A nanobody against a DUF3426 domain-containing protein from Methylobacterium

The surface that this nanobody covers on its target, a DUF3426 domain-containing protein from Methylobacterium, is made of loops and adjoining strands, where aromatic rings and prolines lie among charged side chains. All structures and outcomes described here are computed, so any statement about binding is a prediction from a model of the interface.

Target sequence: MAFSLTGPVRADAPLAVEARLHTPPDSHEPQRALVAVSNAGPDAVARLTLACTFLGGDDATLERGTATIGPVAAGETARAEVIYYGWPRARRVACARTGP

Starting nanobody sequence: QVKLEESGGGLVQAGGSLRLSCAASGRTLIILAVGWFRQTPGKERELVAAINYRTGKTHYADSVKGRFTISRDNAKSTVYLQMNSLKPEDTAVYYCAARYLGRKGAYWGPGTQVTVSS

Folding the sequences together gives this model.
């Protein structure tokens, strides 16, 4: 039995989603999640949806925000910002791909 | 454009109460958050209370918990700060600030003085 290389085998490209919380020194201005999405795979990703959760003390959820990013070409990194409009200031943010 | 205006400040004896109002006028925008801040001379504005319109959650600074209550009346485009059991340490200029969908900064009122005498 021979395995055909024309079958559905494909390289999956991991998309790395990294985020950092930007805190302006002036509390009047909103904090932002600065998101970088890196595509280490061979294929472009046309579009993806991100969700960011802004966390306060004891990791209490303050707010969720979303953004759409793309395209992310093979071997490239694309960037987006998700704005936290509320108060108090978040202590950290966690962002993840939620679609497609 | 949207304008914010605080009212209800003044002089009150320690242990007394005041209710501050923050009224929005002008163009109708989708409000996402309101915060009450206070400032004493030589210090930065500090957050006193906030309400998040997306979640409905409120937040209070530790120094005012149990004494101050933020609330809203959407029909009047107004947010209130009920201040009870006032202390001389609460003396400050009080500002409201709001953030709106599609706007990058906060809108601020001009402030109202609250003075709490011993």
């Amino acid at each position: 039995m021979a395995f055909s290389l024309t079958g559905p085998v494909r390289a999956d490209a991991p998309l790395a989603v990294e985020a950092r919380l930007h805190t302006p020194p002036d509390s009047h201005e909103p904090q932002r999640a600065l998101v970088a999405v890196s595509n280490a795979g061979p294929d472009a990703v046309a579009r993806l949806t991100l969700a960011c959760t802004f966390l306060g003390g004891d990791d209490a959820t303050l707010e969720r925000g979303t953004a759409t990013i793309g395209p992310v070409a093979a071997g490239e990194t694309a960037r987006a910002e998700v704005i936290y409009y509320g108060w108090p200031r978040a202590r950290r943010v966690a962002c993840a791909r939620t679609g497609p | 454009q949207v304008k914010l205006e605080e009212s209800g400040g003044g002089l009150v004896q320690a242990g007394g109460s005041l209710r501050l109002s923050c009224a929005a006028s002008g163009r109708t925008l989708i409000i996402l958050a309101v915060g009450w801040f206070r400032q004493t001379p030589g210090k930065e504005r500090e957050l006193v209370a906030a309400i998040n319109y997306r979640t409905g959650k409120t937040h209070y600074a530790d120094s005012v918990k149990g004494r101050f209550t933020i609330s809203r009346d959407n029909a009047k485009s107004t947010v209130y700060l009920q201040m009870n059991s006032l202390k001389p340490e609460d003396t400050a200029v009080y500002y409201c600030a709001a953030r709106y969908l599609g706007r990058k900064g906060a809108y601020w009122g001009p402030g109202t003085q609250v003075t709490v005498s011993s």

Residues are numbered sequentially along each chain, without an antibody scheme. At the start, the nanobody's three binding loops, CDR1 to CDR3, join its framework around target residues Y85 to P88. CDR2 also reaches target T61 and E63, while CDR3 and the framework meet the target loop around H28. Each round begins from the best design so far and is compared with it.

Round 1 makes A50I in CDR2, where the alanine rests against target W87. The mutation is computed to be strongly unfavorable, and the model finds no reliable placement for the nanobody. The space beside the tryptophan probably cannot hold a larger, branched side chain.

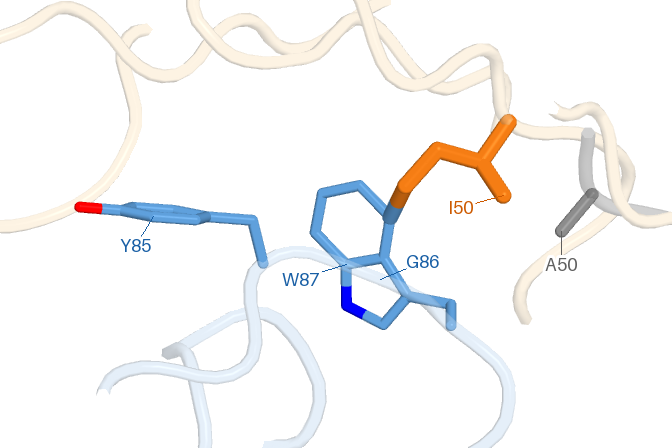
A50I near target Y85, G86 and W87, with the old side chain in gray, the new one in orange and target residues in blue. Here and below, any dashes link polar atoms that lie close in one sampled model; the text counts only contacts that most of the models share.

Round 2 tries L32I at a CDR1 leucine that touches target Y85. The computed effect is neutral, and leucine stays. Isoleucine keeps the contact, suggesting that either shape serves. Elsewhere, nanobody L101 meets target Y85, and nanobody K104 approaches the similarly charged target R32.

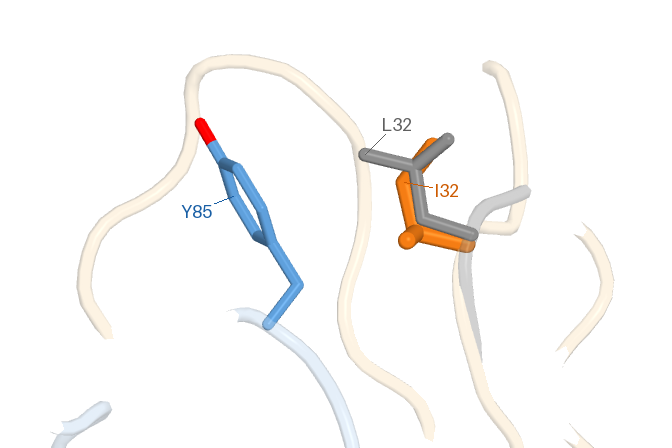
L32I beside target Y85.

In round 3, A33E replaces a CDR1 alanine lying against target W87. This is computed to be unfavorable. The glutamate still touches W87 and hydrogen-bonds to its backbone, but the nanobody shifts. Its R99 gains a salt bridge to target E63, while its L32, A50 and N52 lose their contacts with target Y85, W87 and E63, respectively. Accommodating the longer, charged side chain seems to cost more than the new bonds return.

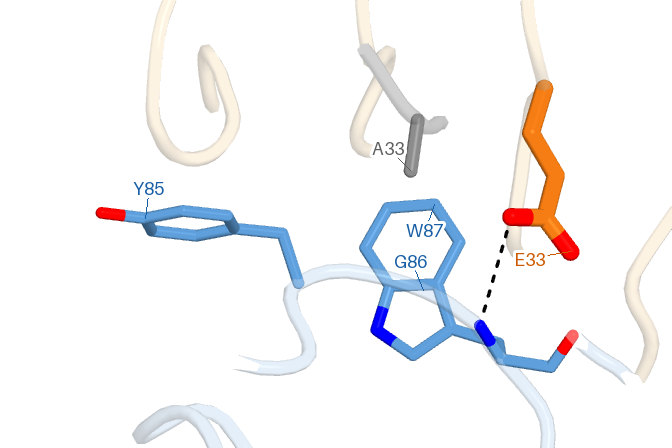
A33E with target Y85, G86 and W87.

Round 4 makes A33G, removing the same alanine's methyl group from beside target W87. The result is computed to be strongly unfavorable, with no dependable model of the complex. Glycine may leave a gap or loosen the backbone. Taken with the glutamate result, this suggests that alanine fits the site closely.

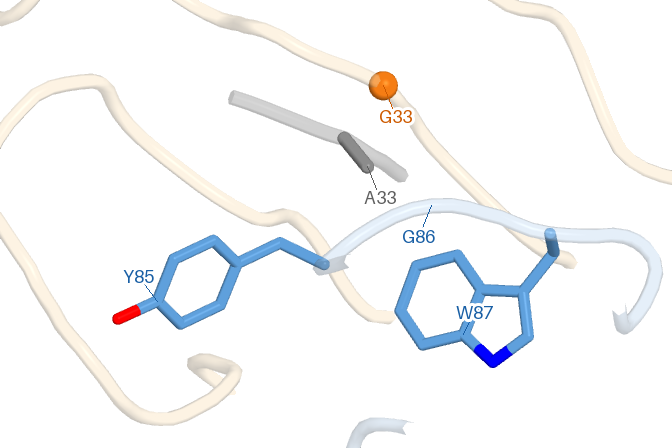
A33G near target Y85, G86 and W87.

Round 5 introduces H59Y in CDR2, where histidine leans on target P88. The mutation is computed to be favorable and is carried forward. Tyrosine keeps that contact, although nanobody R54 loses its packing against target E63. Proline rings associate well with aromatic faces, and tyrosine plausibly offers a better face than histidine.

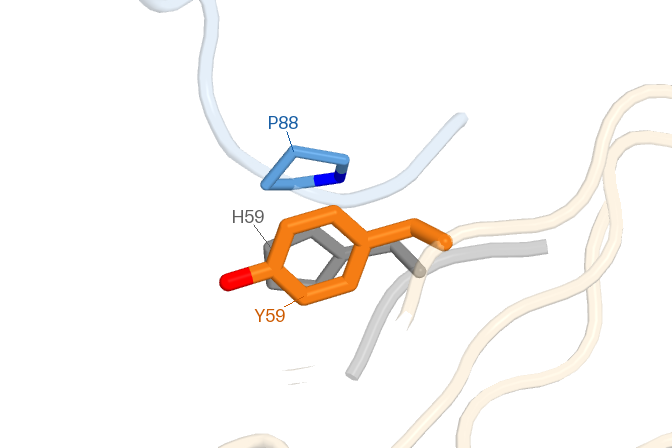
H59Y beside target P88.

Round 6 combines R99M and G105N in CDR3. The arginine hydrogen-bonds to the backbone of target S27, Y85 and G86 and lies against target P30, Y85 and W87; the glycine only grazes target H28. The pair is computed to be favorable, and both join the best design so far.

Methionine gives up those hydrogen bonds but nestles among target P30, Y85, G86 and W87, while the asparagine brushes target E29 and P30. Nanobody F37 and R45 gain contacts with target H28, and nanobody A106 loses its backbone bond there. In CDR2, N52 moves its hydrogen bond from target E63 to the target W87 backbone, and R54 loses its salt bridge. A flexible, nonpolar chain may suit this ring-lined site better than a charged one, though neither mutation can be credited alone.

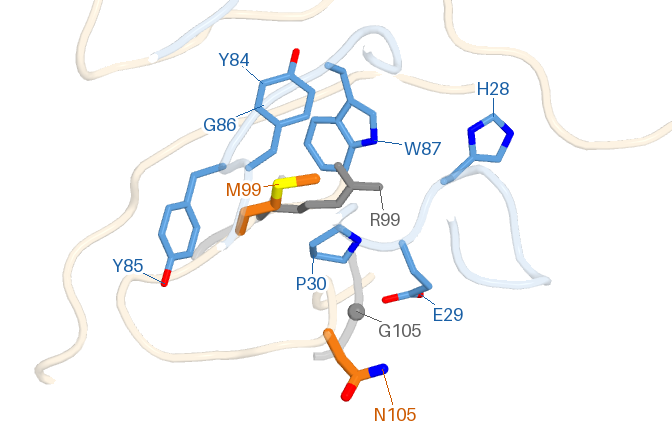
R99M and G105N with target H28 to P30 and Y84 to W87.

In round 7, R103A shortens a CDR3 arginine that skims target I83 and Y85. The change is computed to be neutral and is not kept. Alanine still grazes Y85, while nanobody R54 regains its salt bridge and nanobody N52 loses its hydrogen bond. The arginine appears to contribute little.

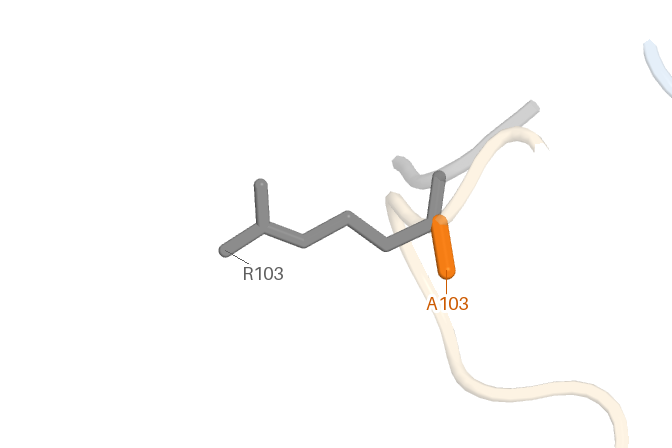
R103A, with no target residue close enough to be drawn.

Round 8 makes N52F in CDR2, where asparagine touches target G86 and hydrogen-bonds to the backbone of target W87. It is computed to be favorable, giving a new best design so far. The phenylalanine spans target L62, E63, Y84 and G86. Nanobody R54 recovers its salt bridge with target E63, though it also nears the positive target R64. Broader packing probably outweighs the lost hydrogen bond.

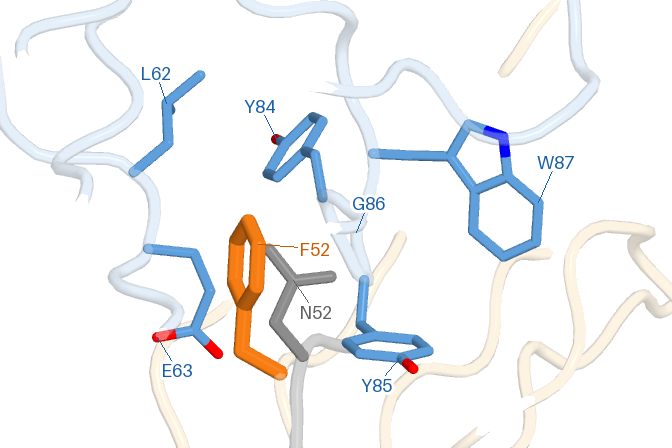
N52F among target L62, E63 and Y84 to W87.

Round 9 places A97R at the base of CDR3, where alanine contacts target W87. This mutation is computed to be strongly unfavorable. Arginine lies against target H28 instead, and nanobody R45 loses its backbone hydrogen bond to that histidine. The long, charged side chain apparently finds no room beside the tryptophan.

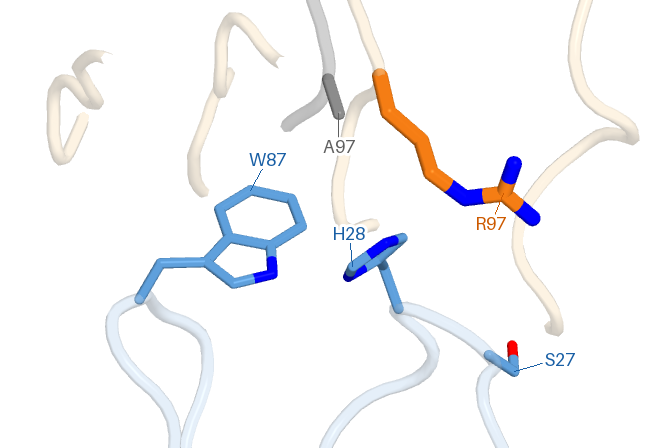
A97R with target S27, H28 and W87.

Round 10 tests G102Q at a CDR3 glycine whose backbone hydrogen-bonds to target Y85. The computed outcome is essentially unchanged, so glycine remains. Glutamine makes the same bond, consistent with an interaction that needs only the main chain.

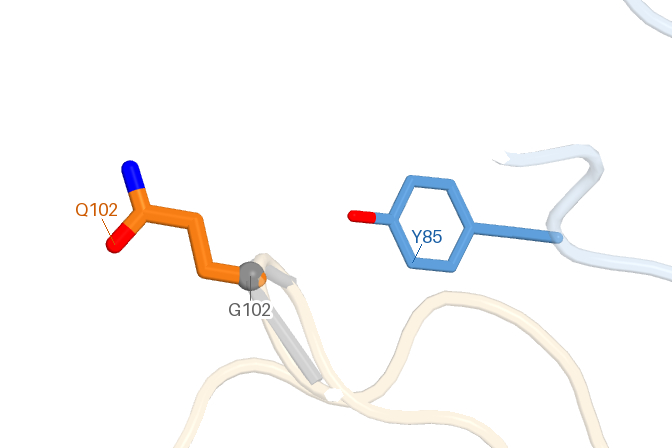
G102Q beside target Y85.

In round 11, N105S alters the CDR3 asparagine that brushes target E29 and P30. The exchange is computed to be neutral, and asparagine is retained. Serine touches the same residues just as lightly, and the loss of a hydrogen bond from nanobody W108 to target E29 has no evident cost.

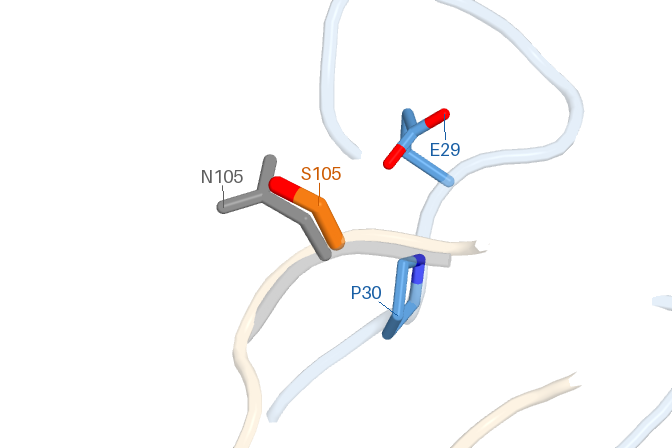
N105S near target E29 and P30.

Round 12 makes M99F, replacing the CDR3 methionine seated among target P30, Y85, G86 and W87. It is computed to be unfavorable. Phenylalanine touches the same residues, but nanobody F37 and R45 lose contacts with target H28, and nanobody L101 leaves target Y85. Nanobody N105 and A106 gain contacts with target E29 and H28. The rigid ring may displace neighbors where methionine can bend to fit.

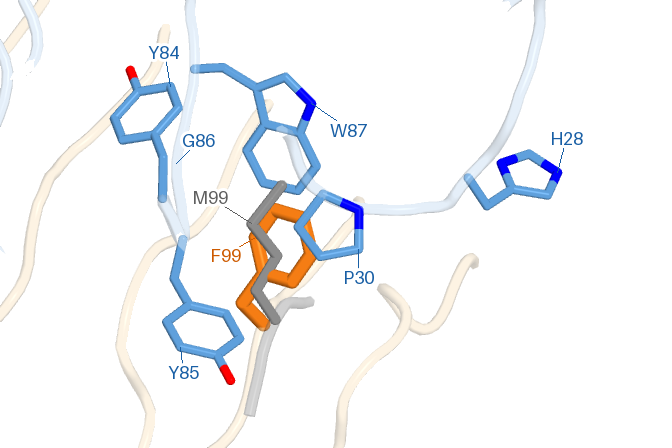
M99F with target H28, P30 and Y84 to W87.

Round 13 returns to the alanine at the base of CDR3, next to target W87, with A97L. The result is computed to be unfavorable. Leucine touches both target W87 and H28, but nanobody F37 and R45 lose their contacts with that histidine, and nanobody K104 loses a salt bridge to target E81. Since arginine also fares poorly here, bulk is a likely problem even without charge.

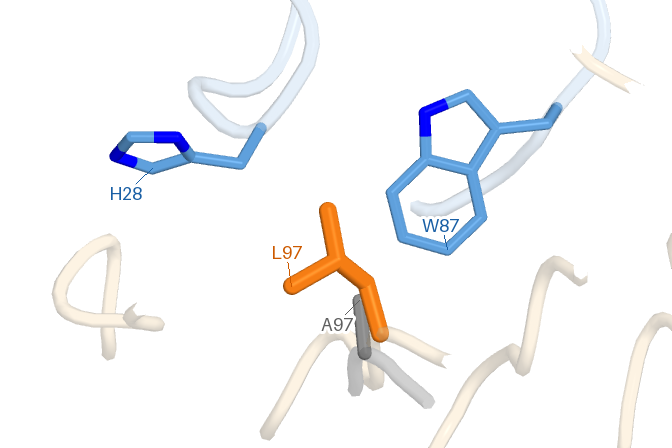
A97L with target H28 and W87.

Round 14 pairs L32M in CDR1 with F52Y in CDR2. The leucine touches target Y85, and the phenylalanine covers target L62, E63, Y84 and G86. Together they are computed to be neutral, and neither is kept. Those contacts persist, and the tyrosine adds hydrogen bonds to target Y84 and the target W87 backbone. These may only repay the cost of taking its hydroxyl out of water, or the two mutations may offset each other.

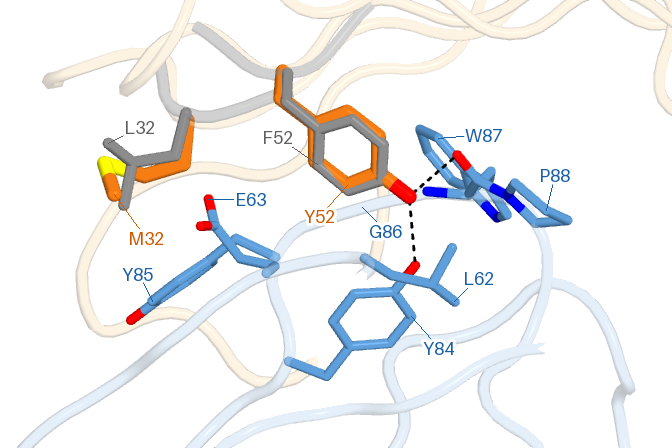
F52Y and L32M with target L62, E63 and Y84 to P88.

Round 15 combines G102Q and A106L in CDR3. The glycine backbone bonds to target Y85, while the alanine touches target W87 and makes a backbone hydrogen bond to target E29. The combination is computed to be strongly unfavorable, and the nanobody can no longer be placed with confidence. Because G102Q alone is neutral, A106L is the likely cause, perhaps by crowding the tryptophan.

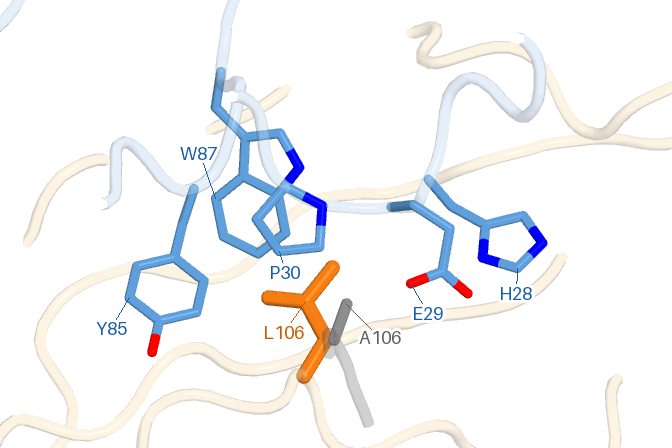
A106L near target H28 to P30, Y85 and W87.

In round 16, Y100W and N105D change two CDR3 residues, the first grazing target Y85 and the second target E29 and P30. They are computed to make little difference and are set aside. Both new side chains remain in glancing contact, which may explain why a larger ring and a negative charge are tolerated.

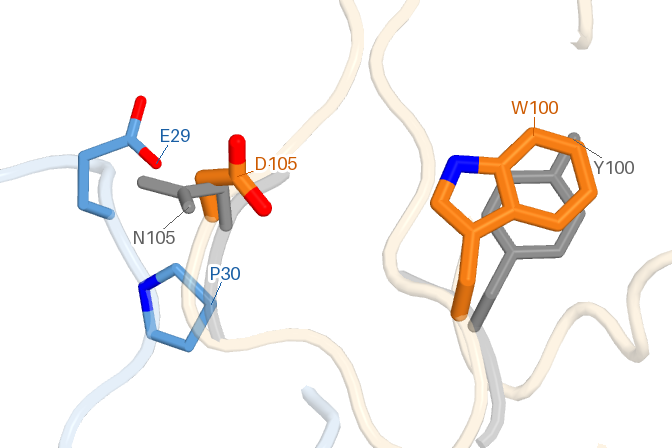
N105D and Y100W, with target E29 and P30.

Round 17 makes G35S at a CDR1 glycine in marginal contact with target W87. The mutation is computed to be strongly unfavorable, and no trustworthy bound arrangement emerges. So faint a contact does not explain the result. Even a small side chain might intrude on the tryptophan's space or disturb the nanobody's own packing.

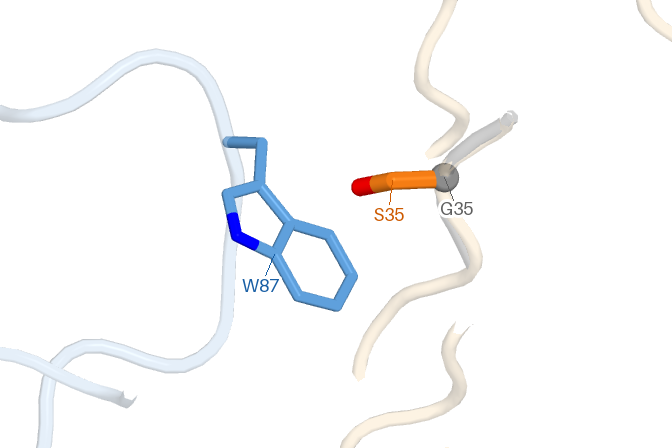
G35S laid onto the earlier design's pose, beside target W87.

The best design overall comes from round 8 and carries N52F, H59Y, R99M and G105N. It is computed to be far more favorable than the starting nanobody, and its interface is predicted with confidence.

Final nanobody sequence: QVKLEESGGGLVQAGGSLRLSCAASGRTLIILAVGWFRQTPGKERELVAAIFYRTGKTYYADSVKGRFTISRDNAKSTVYLQMNSLKPEDTAVYYCAAMYLGRKNAYWGPGTQVTVSS

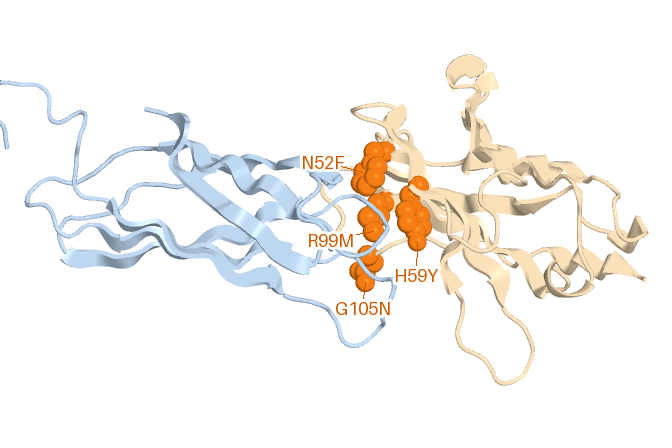
The whole final complex, with the target in pale blue, the nanobody in pale orange and the side chains that differ from the start as orange spheres.

The predictions favor a binder that forms a close-fitting pocket for target W87. Nanobody F37, L47 and M99 supply larger nonpolar walls, while A33, G35, A50, A97 and A106 appear to leave the room that the ring needs. Around this pocket, they favor aromatic side chains at nanobody position 52, against target L62, E63, Y84 and G86, and tyrosine at position 59, against target P88. Flexible methionine is preferred to phenylalanine at position 99. Nanobody position 32 accepts several medium-sized nonpolar residues against target Y85, and positions 100, 102, 103 and 105 tolerate substitution.

The changes to avoid, by these predictions, are enlarging the small residues around target W87, stripping the methyl group from nanobody A33, and adding hydrogen bonds or salt bridges at the expense of packing around the target's Y85 to P88 loop.